# A nanobody against an ASCH domain protein, substitution by substitution

The target, an ASCH domain-containing protein from Negativicutes: MMSLNFQAPKHEKLLMARKKNCTVRLGDVRKQYPESSIVWITTGKKYDVKKRLYTAFIDKVRVKKFSELTSADLGHQNPEIDTIEGLRLDFEEIYKRRITLDDIVTVIYFSEVL

The starting nanobody: DVQLVESGGGLVNPGGSLRLSCAASGRTSSIFLYGWFRQAPGKEREFVVAITDSGRTFDAVSLEGRFTISRDNAKNTVYLQINSLRPEDTAVYYCASVNRVEPMNLKRTGDYDYWGQGTLVTVSS

This is the structural model for those sequences.
């Protein structure tokens, strides 16, 4: 059963306040998060037991280049990271590799079902 | 322990409208979501619209907003309003339901708990 997991502890506060309704993932992950799915929103590290926060509808899934991310994408993903360059640097820290503006990302918008 | 019965199908002219009903009985207070599907001859059953117990609706984009779902909780009934009918809308229309808020895909027939028997809509050519 599909879940949309967030590993960084800072995301839990944003998710619980419903200030985060978008996530950007490296690569083309459309098949993992189909539009019209209901998923658990979870937090936890990769191999740990996950904490379920709420269920969400996958509203929109778009594959684009990192350079094509919009202000809306950034603000709904994390209002504290308001530039493409800021997110690119964050991604380099998360993924431990070089991230360029030509890298493919998947932008996933979601909303609480209830 | 939920039963769904569709009604309201029939023969209609192109451009016409039709309202289908789905009457639910049994443990209806546990229903989280109702969906409408349709199946044309020789085709797979396809998602049309859905509505949650809170009234949130979901539409198949390919149907161009011609299909509207609504519900009457007092009657335990959901309705499918079909407008601007076309010959390609000819199908058996099925009502389905899900009892629990669990991860699912609205378009996947295997994710629904209960199904009705279907009601035939024929749009004349």
């Amino acid at each position: 059963m599909m879940s949309l997991n967030f590993q960084a502890p800072k995301h839990e506060k944003l998710l619980m306040a419903r200030k985060k309704n978008c996530t950007v993932r490296l690569g083309d992950v459309r098949k993992q998060y189909p539009e019209s799915s209901i998923v658990w929103i979870t937090t936890g590290k990769k191999y740990d037991v996950k904490k379920r926060l709420y269920t969400a509808f996958i509203d929109k899934v778009r594959v684009k280049k990192f350079s094509e991310l919009t202000s809306a994408d950034l603000g709904h993903q994390n209002p504290e990271i308001d530039t493409i360059e800021g997110l690119r640097l964050d991604f380099e820290e998360i993924y431990k590799r070089r991230i360029t503006l030509d890298d493919i990302v998947t932008v996933i918008y979601f909303s609480e079902v209830l | 322990d939920v039963q769904l019965v569709e009604s309201g199908g029939g023969l209609v002219n192109p451009g016409g409208s039709l309202r289908l009903s789905c009457a639910a009985s049994g443990r209806t207070s546990s229903i989280f979501l109702y969906g409408w599907f349709r199946q044309a001859p020789g085709k797979e059953r396809e998602f049309v619209v859905a509505i949650t117990d809170s009234g949130r609706t979901f539409d198949a984009v390919s149907l161009e907003g011609r299909f509207t779902i609504s519900r009457d909780n007092a009657k335990n009934t959901v309705y499918l309003q079909i407008n601007s009918l076309r010959p390609e809308d000819t199908a058996v229309y099925y009502c389905a339901s899900v009892n629990r808020v669990e991860p699912m895909n609205l378009k996947r027939t295997g994710d629904y708990d209960y199904w009705g028997q279907g009601t035939l809509v024929t749009v004349s050519s």

The site comprises target strand residues Ser36 to Trp40, Thr55, Phe57, Asp59, Ser111 and Glu112, bordered by loop residues Met1, Met2, Pro34, Glu35, Val113 and Leu114. Of the nanobody's three binding loops, CDR3 runs along target Ser36 to Trp40, CDR2 meets target Phe57 and Asp59, and CDR1 touches target Ile38 and Val113. Numbering is sequential along each chain rather than by an antibody scheme.

All structures and outcomes here are predictions, untested by experiment. Each variant is compared with its parent, the best design up to that point.

## The CDR2 patch and its neighbours

Following Phe32→Thr/Phe58→Tyr, the complex is predicted to be much less stable. In the parent, Phe32 rests on target Ile38 and Val113, and Phe58 on target Phe57. Both replacements add polarity at nonpolar contacts, a possible cause, but the variant has no reliable docked structure to inspect.

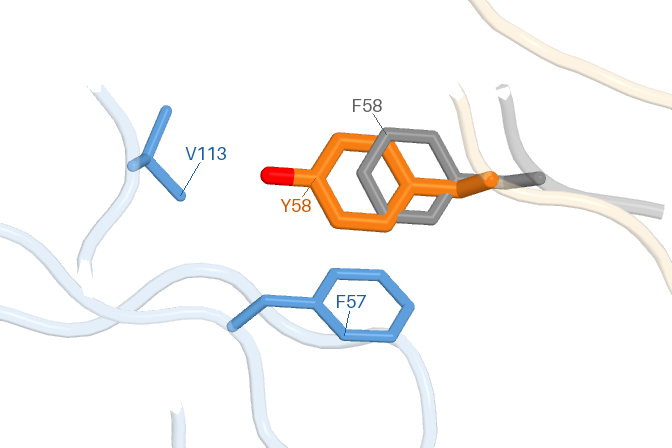
Phe58→Tyr beside target Phe57 and Val113, with the old side chain gray, the new one orange and target residues blue. The close-ups each come from a single predicted structure, whose polar contacts are dashed; some don't hold up in repeat predictions, and the text doesn't count them.

The Arg56→Ile/Pro103→Glu variant shows far poorer predicted binding and cannot be placed with confidence. Isoleucine cannot reproduce Arg56's salt bridge to target Asp59 or its hydrogen bonds to target Ser111 and the Glu112 backbone. Glutamate also puts a charge where Pro103 meets hydrophobic target Met1, Val39 and Trp40.

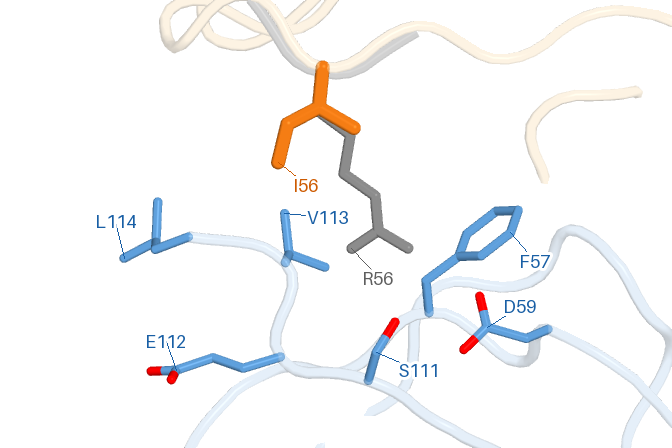
Arg56→Ile, overlaid on the parent's pose, near target Asp59, Ser111 and Glu112.

Phe32→Arg/Val101→Leu is probably a better binder in the model, and becomes the parent. Arg32 trades nonpolar packing for a hydrogen bond to the target Leu114 backbone. Binder residue 101 leaves target Thr55 for Ile38 and Val113, so the longer leucine seems to cover the surface Phe32 vacates.

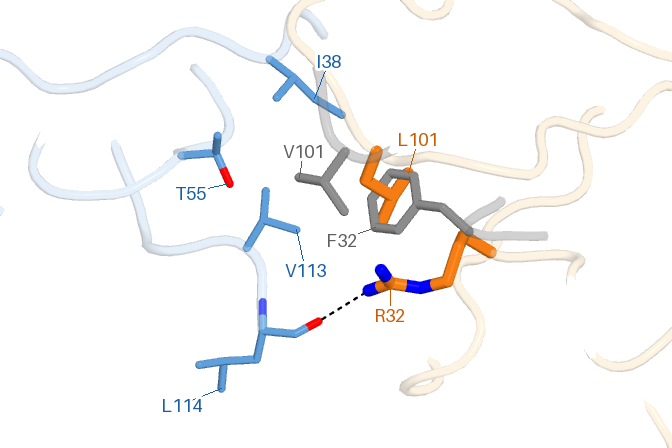
Val101→Leu and Phe32→Arg with target Ile38, Thr55, Val113 and Leu114.

With Phe58→Lys/Leu106→Ile, the design likely ranks below the parent in predicted binding. Lys58 stays against target Phe57 and gains a salt bridge to target Asp59, but Arg56 loses its own, suggesting competition for one carboxylate. The backbone hydrogen bond from binder residue 106 to target Ser36 also disappears.

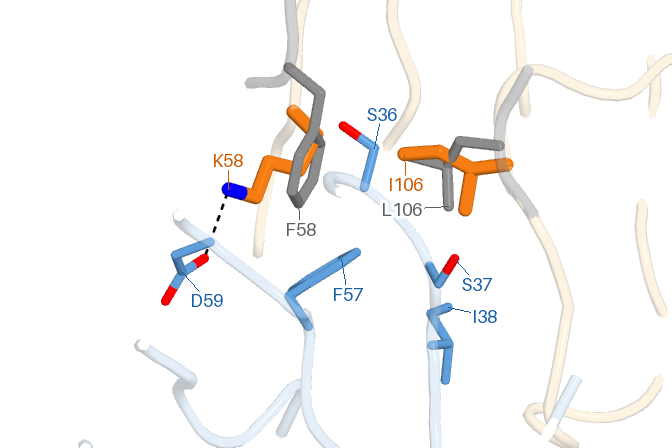
Leu106→Ile and Phe58→Lys with target Ser36, Ile38, Phe57 and Asp59.

## CDR3 along the target strand

In this model, Glu102→Gly/Met104→Pro appears to leave the nanobody much worse at binding, with no dependable pose. Glu102 only grazes target Ile38, whereas Met104 packs against it and pairs with its backbone. Proline lacks an amide hydrogen and restricts the chain, so it plausibly disrupts that pairing.

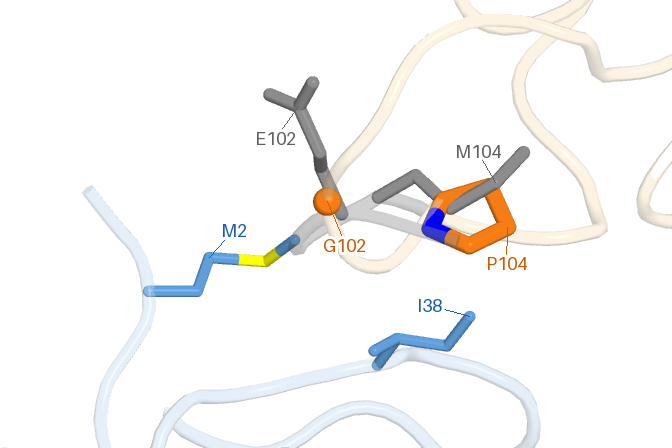
Met104→Pro and Glu102→Gly, overlaid on the parent's pose, near target Met2 and Ile38.

Introduced into the parent, Pro103→Thr loosens predicted binding. Proline here touches target Met2, Val39 and Trp40; threonine gives up Trp40 and adds target Met1 and Ile38. Binder Arg32, Thr52 and Leu101 each lose a contact too, hinting that the fit shifts well beyond the substituted residue.

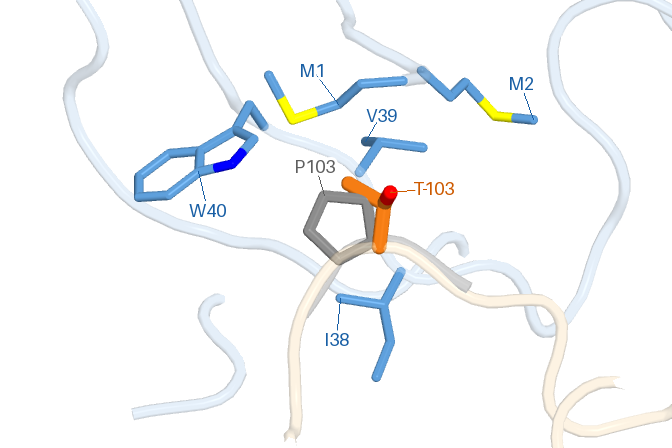
Pro103→Thr among target Met1, Met2, Ile38, Val39 and Trp40.

Following Phe58→Trp/Leu106→Ile, the modelled complex is more stable, and both substitutions are carried forward. Trp58 still lies on target Phe57, where a broader ring may pack better. Ile106 keeps the backbone bond to target Ser36 and the contact with target Ile38, though it no longer packs against Ser36. Neither substitution can be credited alone.

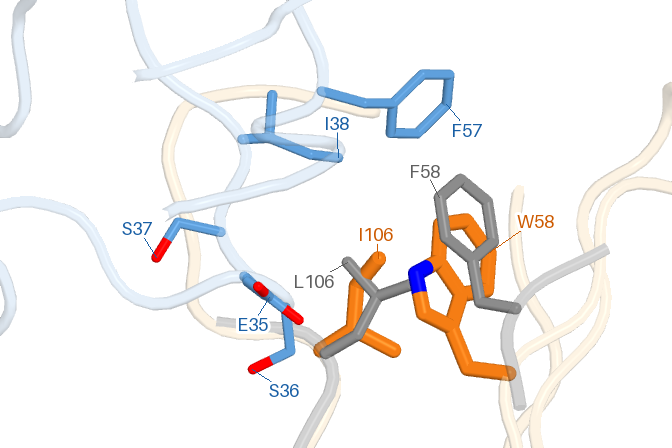
Leu106→Ile and Phe58→Trp with target Ser36, Ile38 and Phe57.

The Pro103→Phe/Ile106→Gln variant shows far poorer computed binding, and its placement is uncertain. Phenylalanine may crowd proline's space beside target Met2, Val39 and Trp40, while glutamine would bring a polar amide to a hydrophobic contact with target Ile38.

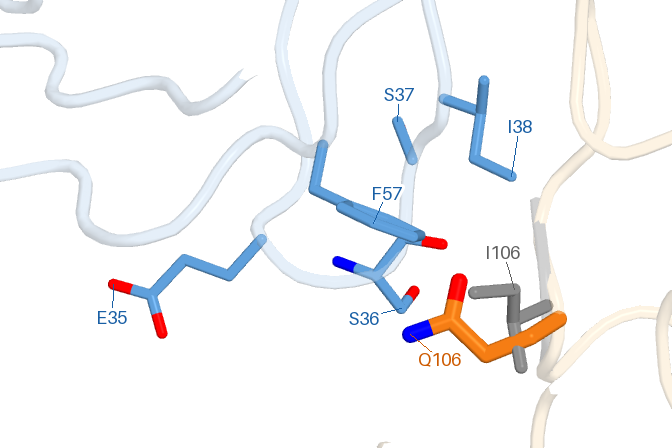
Ile106→Gln, overlaid on the parent's pose, near target Ser36, Ile38 and Phe57.

Leu101→Trp/Asn105→Leu is probably a worse binder by prediction. Trp101 keeps target Ile38 and Val113 and also reaches Phe57. Leu105, however, swaps a hydrogen bond to target Ser36 for packing on target Pro34 and Ser37, and Arg32 releases target Leu114. The added packing apparently does not repay the lost hydrogen bonds.

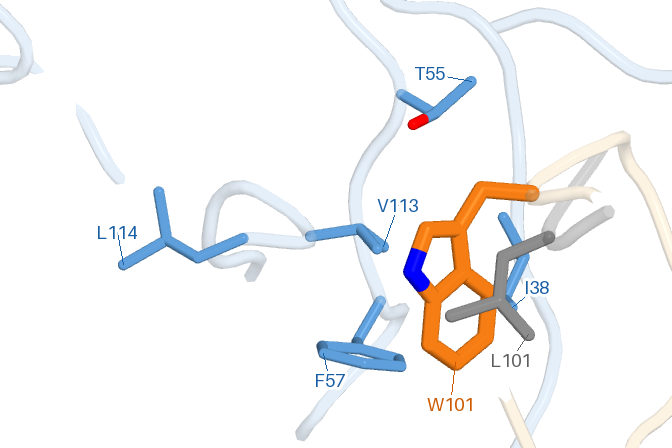
Leu101→Trp beside target Ile38, Phe57 and Val113.

With Pro103→Gly, the design likely ranks above the parent in predicted binding, and replaces it. Proline's packing on target Met2, Val39 and Trp40 gives way to a backbone hydrogen bond with target Ile38. Binder Glu102 settles against target Trp40 and Thr55, although Leu101, Met104 and Ile106 lose some packing. Glycine's flexibility and free amide hydrogen probably help the loop pair with the strand.

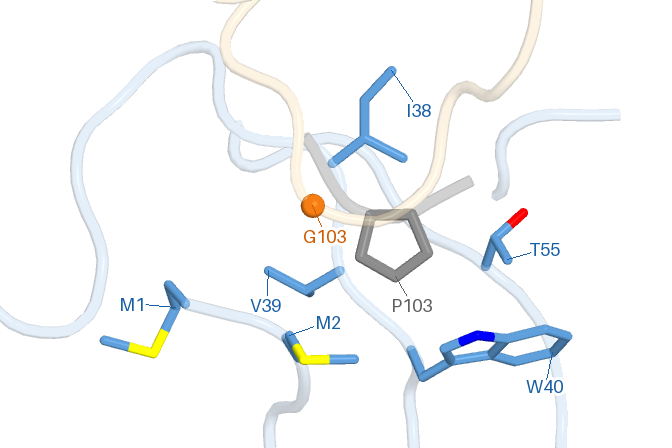
Pro103→Gly with target Met2, Ile38, Val39, Trp40 and Thr55.

In this model, Gly103→Tyr/Asn105→Tyr appears to leave the nanobody far worse at binding, without a trustworthy pose. In the parent, Gly103 pairs with target Ile38, and Asn105 hydrogen-bonds to target Ser37 and the Glu35 backbone. Two bulky rings may hold the loop too far away for these bonds.

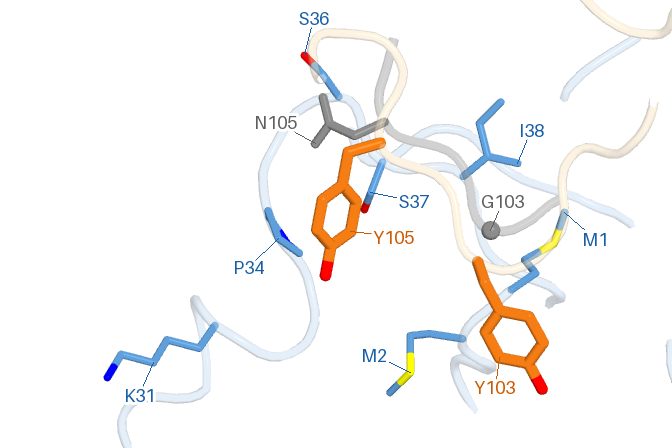
Asn105→Tyr and Gly103→Tyr near target Met2, Pro34, Ser36, Ser37 and Ile38.

Built into the parent, Leu101→Val/Ile106→Leu roughly preserves predicted binding and is not adopted. Val101 still touches target Ile38, and Leu106 retains both the backbone bond to target Ser36 and the packing on target Phe57. These similar aliphatic side chains seem to do the same jobs.

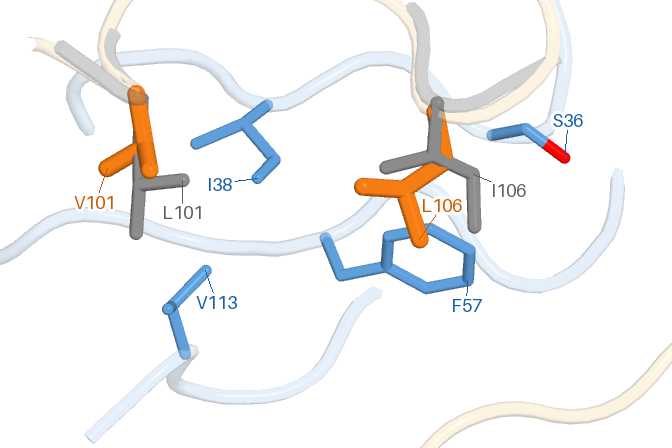
Ile106→Leu and Leu101→Val with target Ser36, Ile38, Phe57 and Val113.

## The surface from target Trp40 to Asp59

Following Arg56→Lys/Leu101→Phe, the complex is predicted to be about equally stable, and the parent stays. Lys56 loses arginine's polar links to target Asp59, Ser111 and Glu112 and leans on target Val113. Binder Phe101 and Trp58 also gain contact with Val113, so new packing may offset the loss.

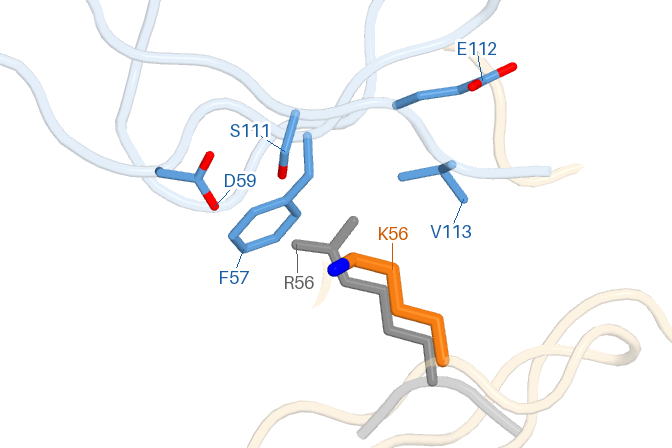
Arg56→Lys beside target Asp59, Ser111, Glu112 and Val113.

The Glu102→Gly/Met104→Phe variant shows better predicted binding and becomes the parent. Phe104 keeps the backbone bond to target Ile38 and adds packing against it. Gly102 largely withdraws from target Trp40 and Thr55, while Leu101 moves from target Ile38 onto Trp40 and binder Ser54 reaches target Leu114. Since Gly102 is acceptable here, proline is the likelier problem in Glu102→Gly/Met104→Pro, though the parents differ.

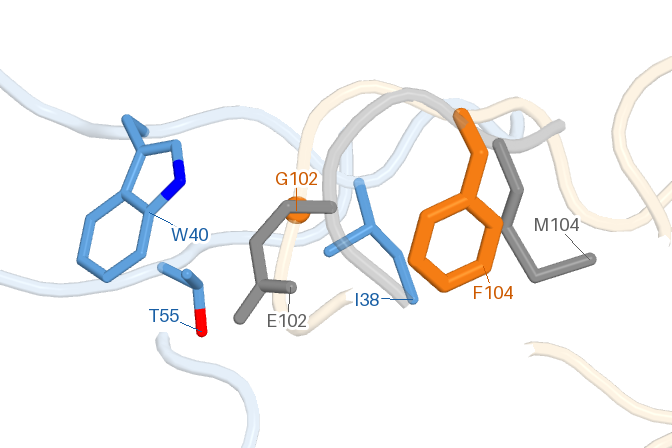
Met104→Phe and Glu102→Gly with target Ile38, Trp40 and Thr55.

Arg32→Phe/Gly110→Asp is probably a worse binder in the model. By now Arg32 has no persistent target contact, and Phe32 only brushes target Ile38 and Val113. Binder position 110, in CDR3, makes no lasting contact with either side chain. The contacts do not explain this result.

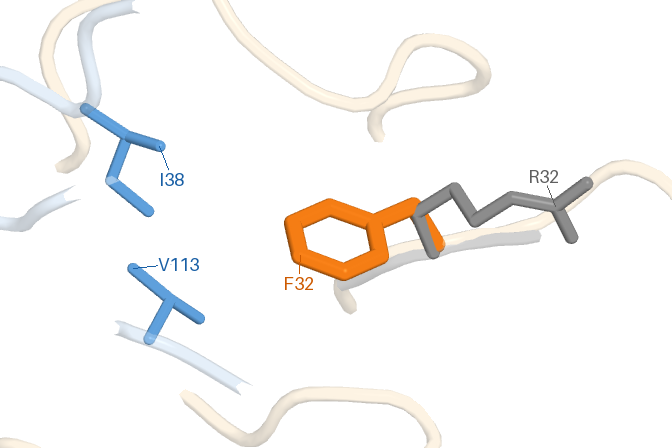
Arg32→Phe near target Ile38 and Val113.

With Arg56→Lys/Ile106→Asn, the design likely ranks far below the parent in computed binding, and no clear pose emerges. Lys56 is tolerated alongside Phe101 above, which casts suspicion on polar Asn106, replacing a side chain packed against target Ser36, Ile38 and Phe57. Losing arginine without Phe101's help could also contribute.

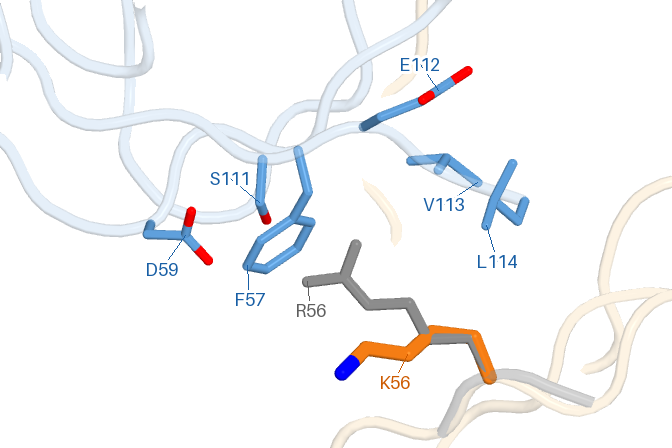
Arg56→Lys, overlaid on the parent's pose, near target Asp59, Ser111 and Glu112.

In this model, Arg56→Leu/Phe104→Leu appears to leave the nanobody much worse at binding, with its docking unresolved. Leu56 offers no charge or side-chain hydrogen bonds to target Asp59 and Ser111, and Leu104 may cover target Ile38 less well than the ring does.

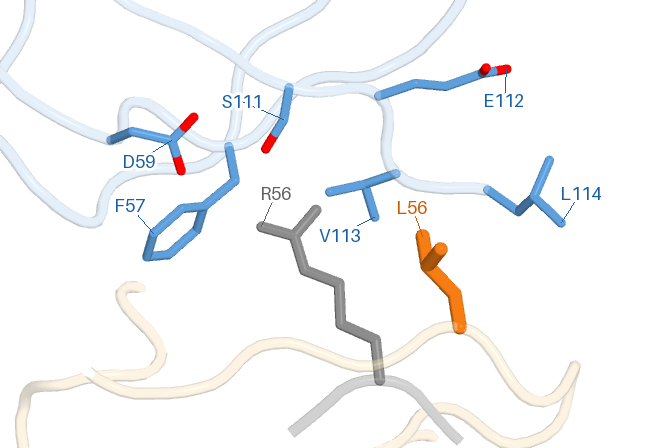
Arg56→Leu with target Phe57, Asp59, Ser111 and Glu112.

Engineered into the parent, Arg56→Ile/Leu101→Ile greatly loosens predicted binding and yields no convincing complex. The likely cost is again arginine's network around target Asp59, although the β-branched Ile101 might also fit target Trp40 less well than leucine.

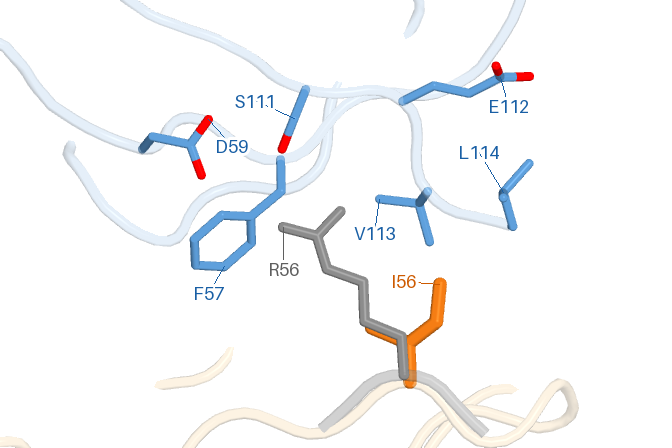
Arg56→Ile beside target Asp59, Ser111, Glu112 and Val113.

Following Gly103→Ala/Lys107→Glu, the modelled complex is much less stable. Ala103 touches target Met2 and Val39 but loses the backbone bond to target Ile38. Glu107 keeps lysine's contact with target Ser36 and adds a hydrogen bond to it. Even a methyl group may disturb strand pairing, but its effect cannot be separated from the charge reversal.

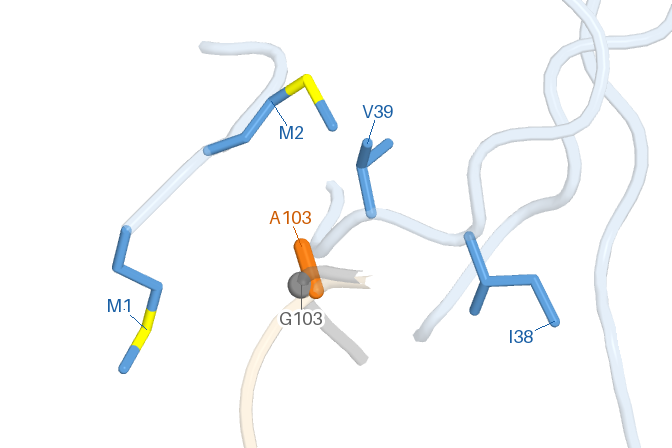
Gly103→Ala among target Met1, Met2, Ile38 and Val39.

## The interface as a whole

The best design carries Phe32→Arg/Phe58→Trp/Val101→Leu/Glu102→Gly/Pro103→Gly/Met104→Phe/Leu106→Ile. It is predicted to bind far better than the starting nanobody, with a confidently modelled interface.

Its sequence: DVQLVESGGGLVNPGGSLRLSCAASGRTSSIRLYGWFRQAPGKEREFVVAITDSGRTWDAVSLEGRFTISRDNAKNTVYLQINSLRPEDTAVYYCASVNRLGGFNIKRTGDYDYWGQGTLVTVSS

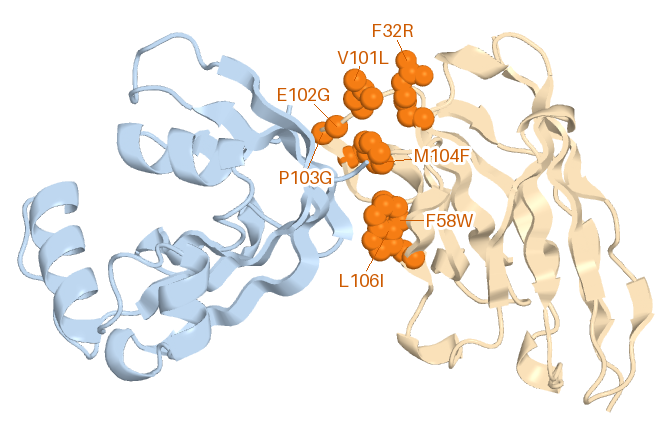
The final complex, with the target pale blue, the binder pale orange and side chains that differ from the start as orange spheres.

The predictions favor a CDR3 that pairs backbone to backbone with the target strand: binder residues 103 and 104 with target Ile38, and 106 with target Ser36. Glycine at 103 is the one gain isolated by a single substitution. Around it, the favored arrangement has phenylalanine at 104 over target Ile38, accompanied by glycine at 102, a hydrogen-bonding asparagine at 105, and isoleucine or leucine at 106. Binder position 101 accommodates leucine, valine or phenylalanine in the combinations tried.

In CDR2, the predictions favor tryptophan at 58 against target Phe57, and arginine at 56 for target Asp59, Ser111 and Glu112. Arginine at CDR1 position 32 accompanies the better designs, though it has no steady contact in the final one.

They disfavor aliphatic residues at binder position 56, lysine at 58, any side chain in place of Gly103, proline at 104, leucine or tyrosine at 105, and polar amides at 106. Most of these warnings come from paired substitutions, so each is an inference about the individual position.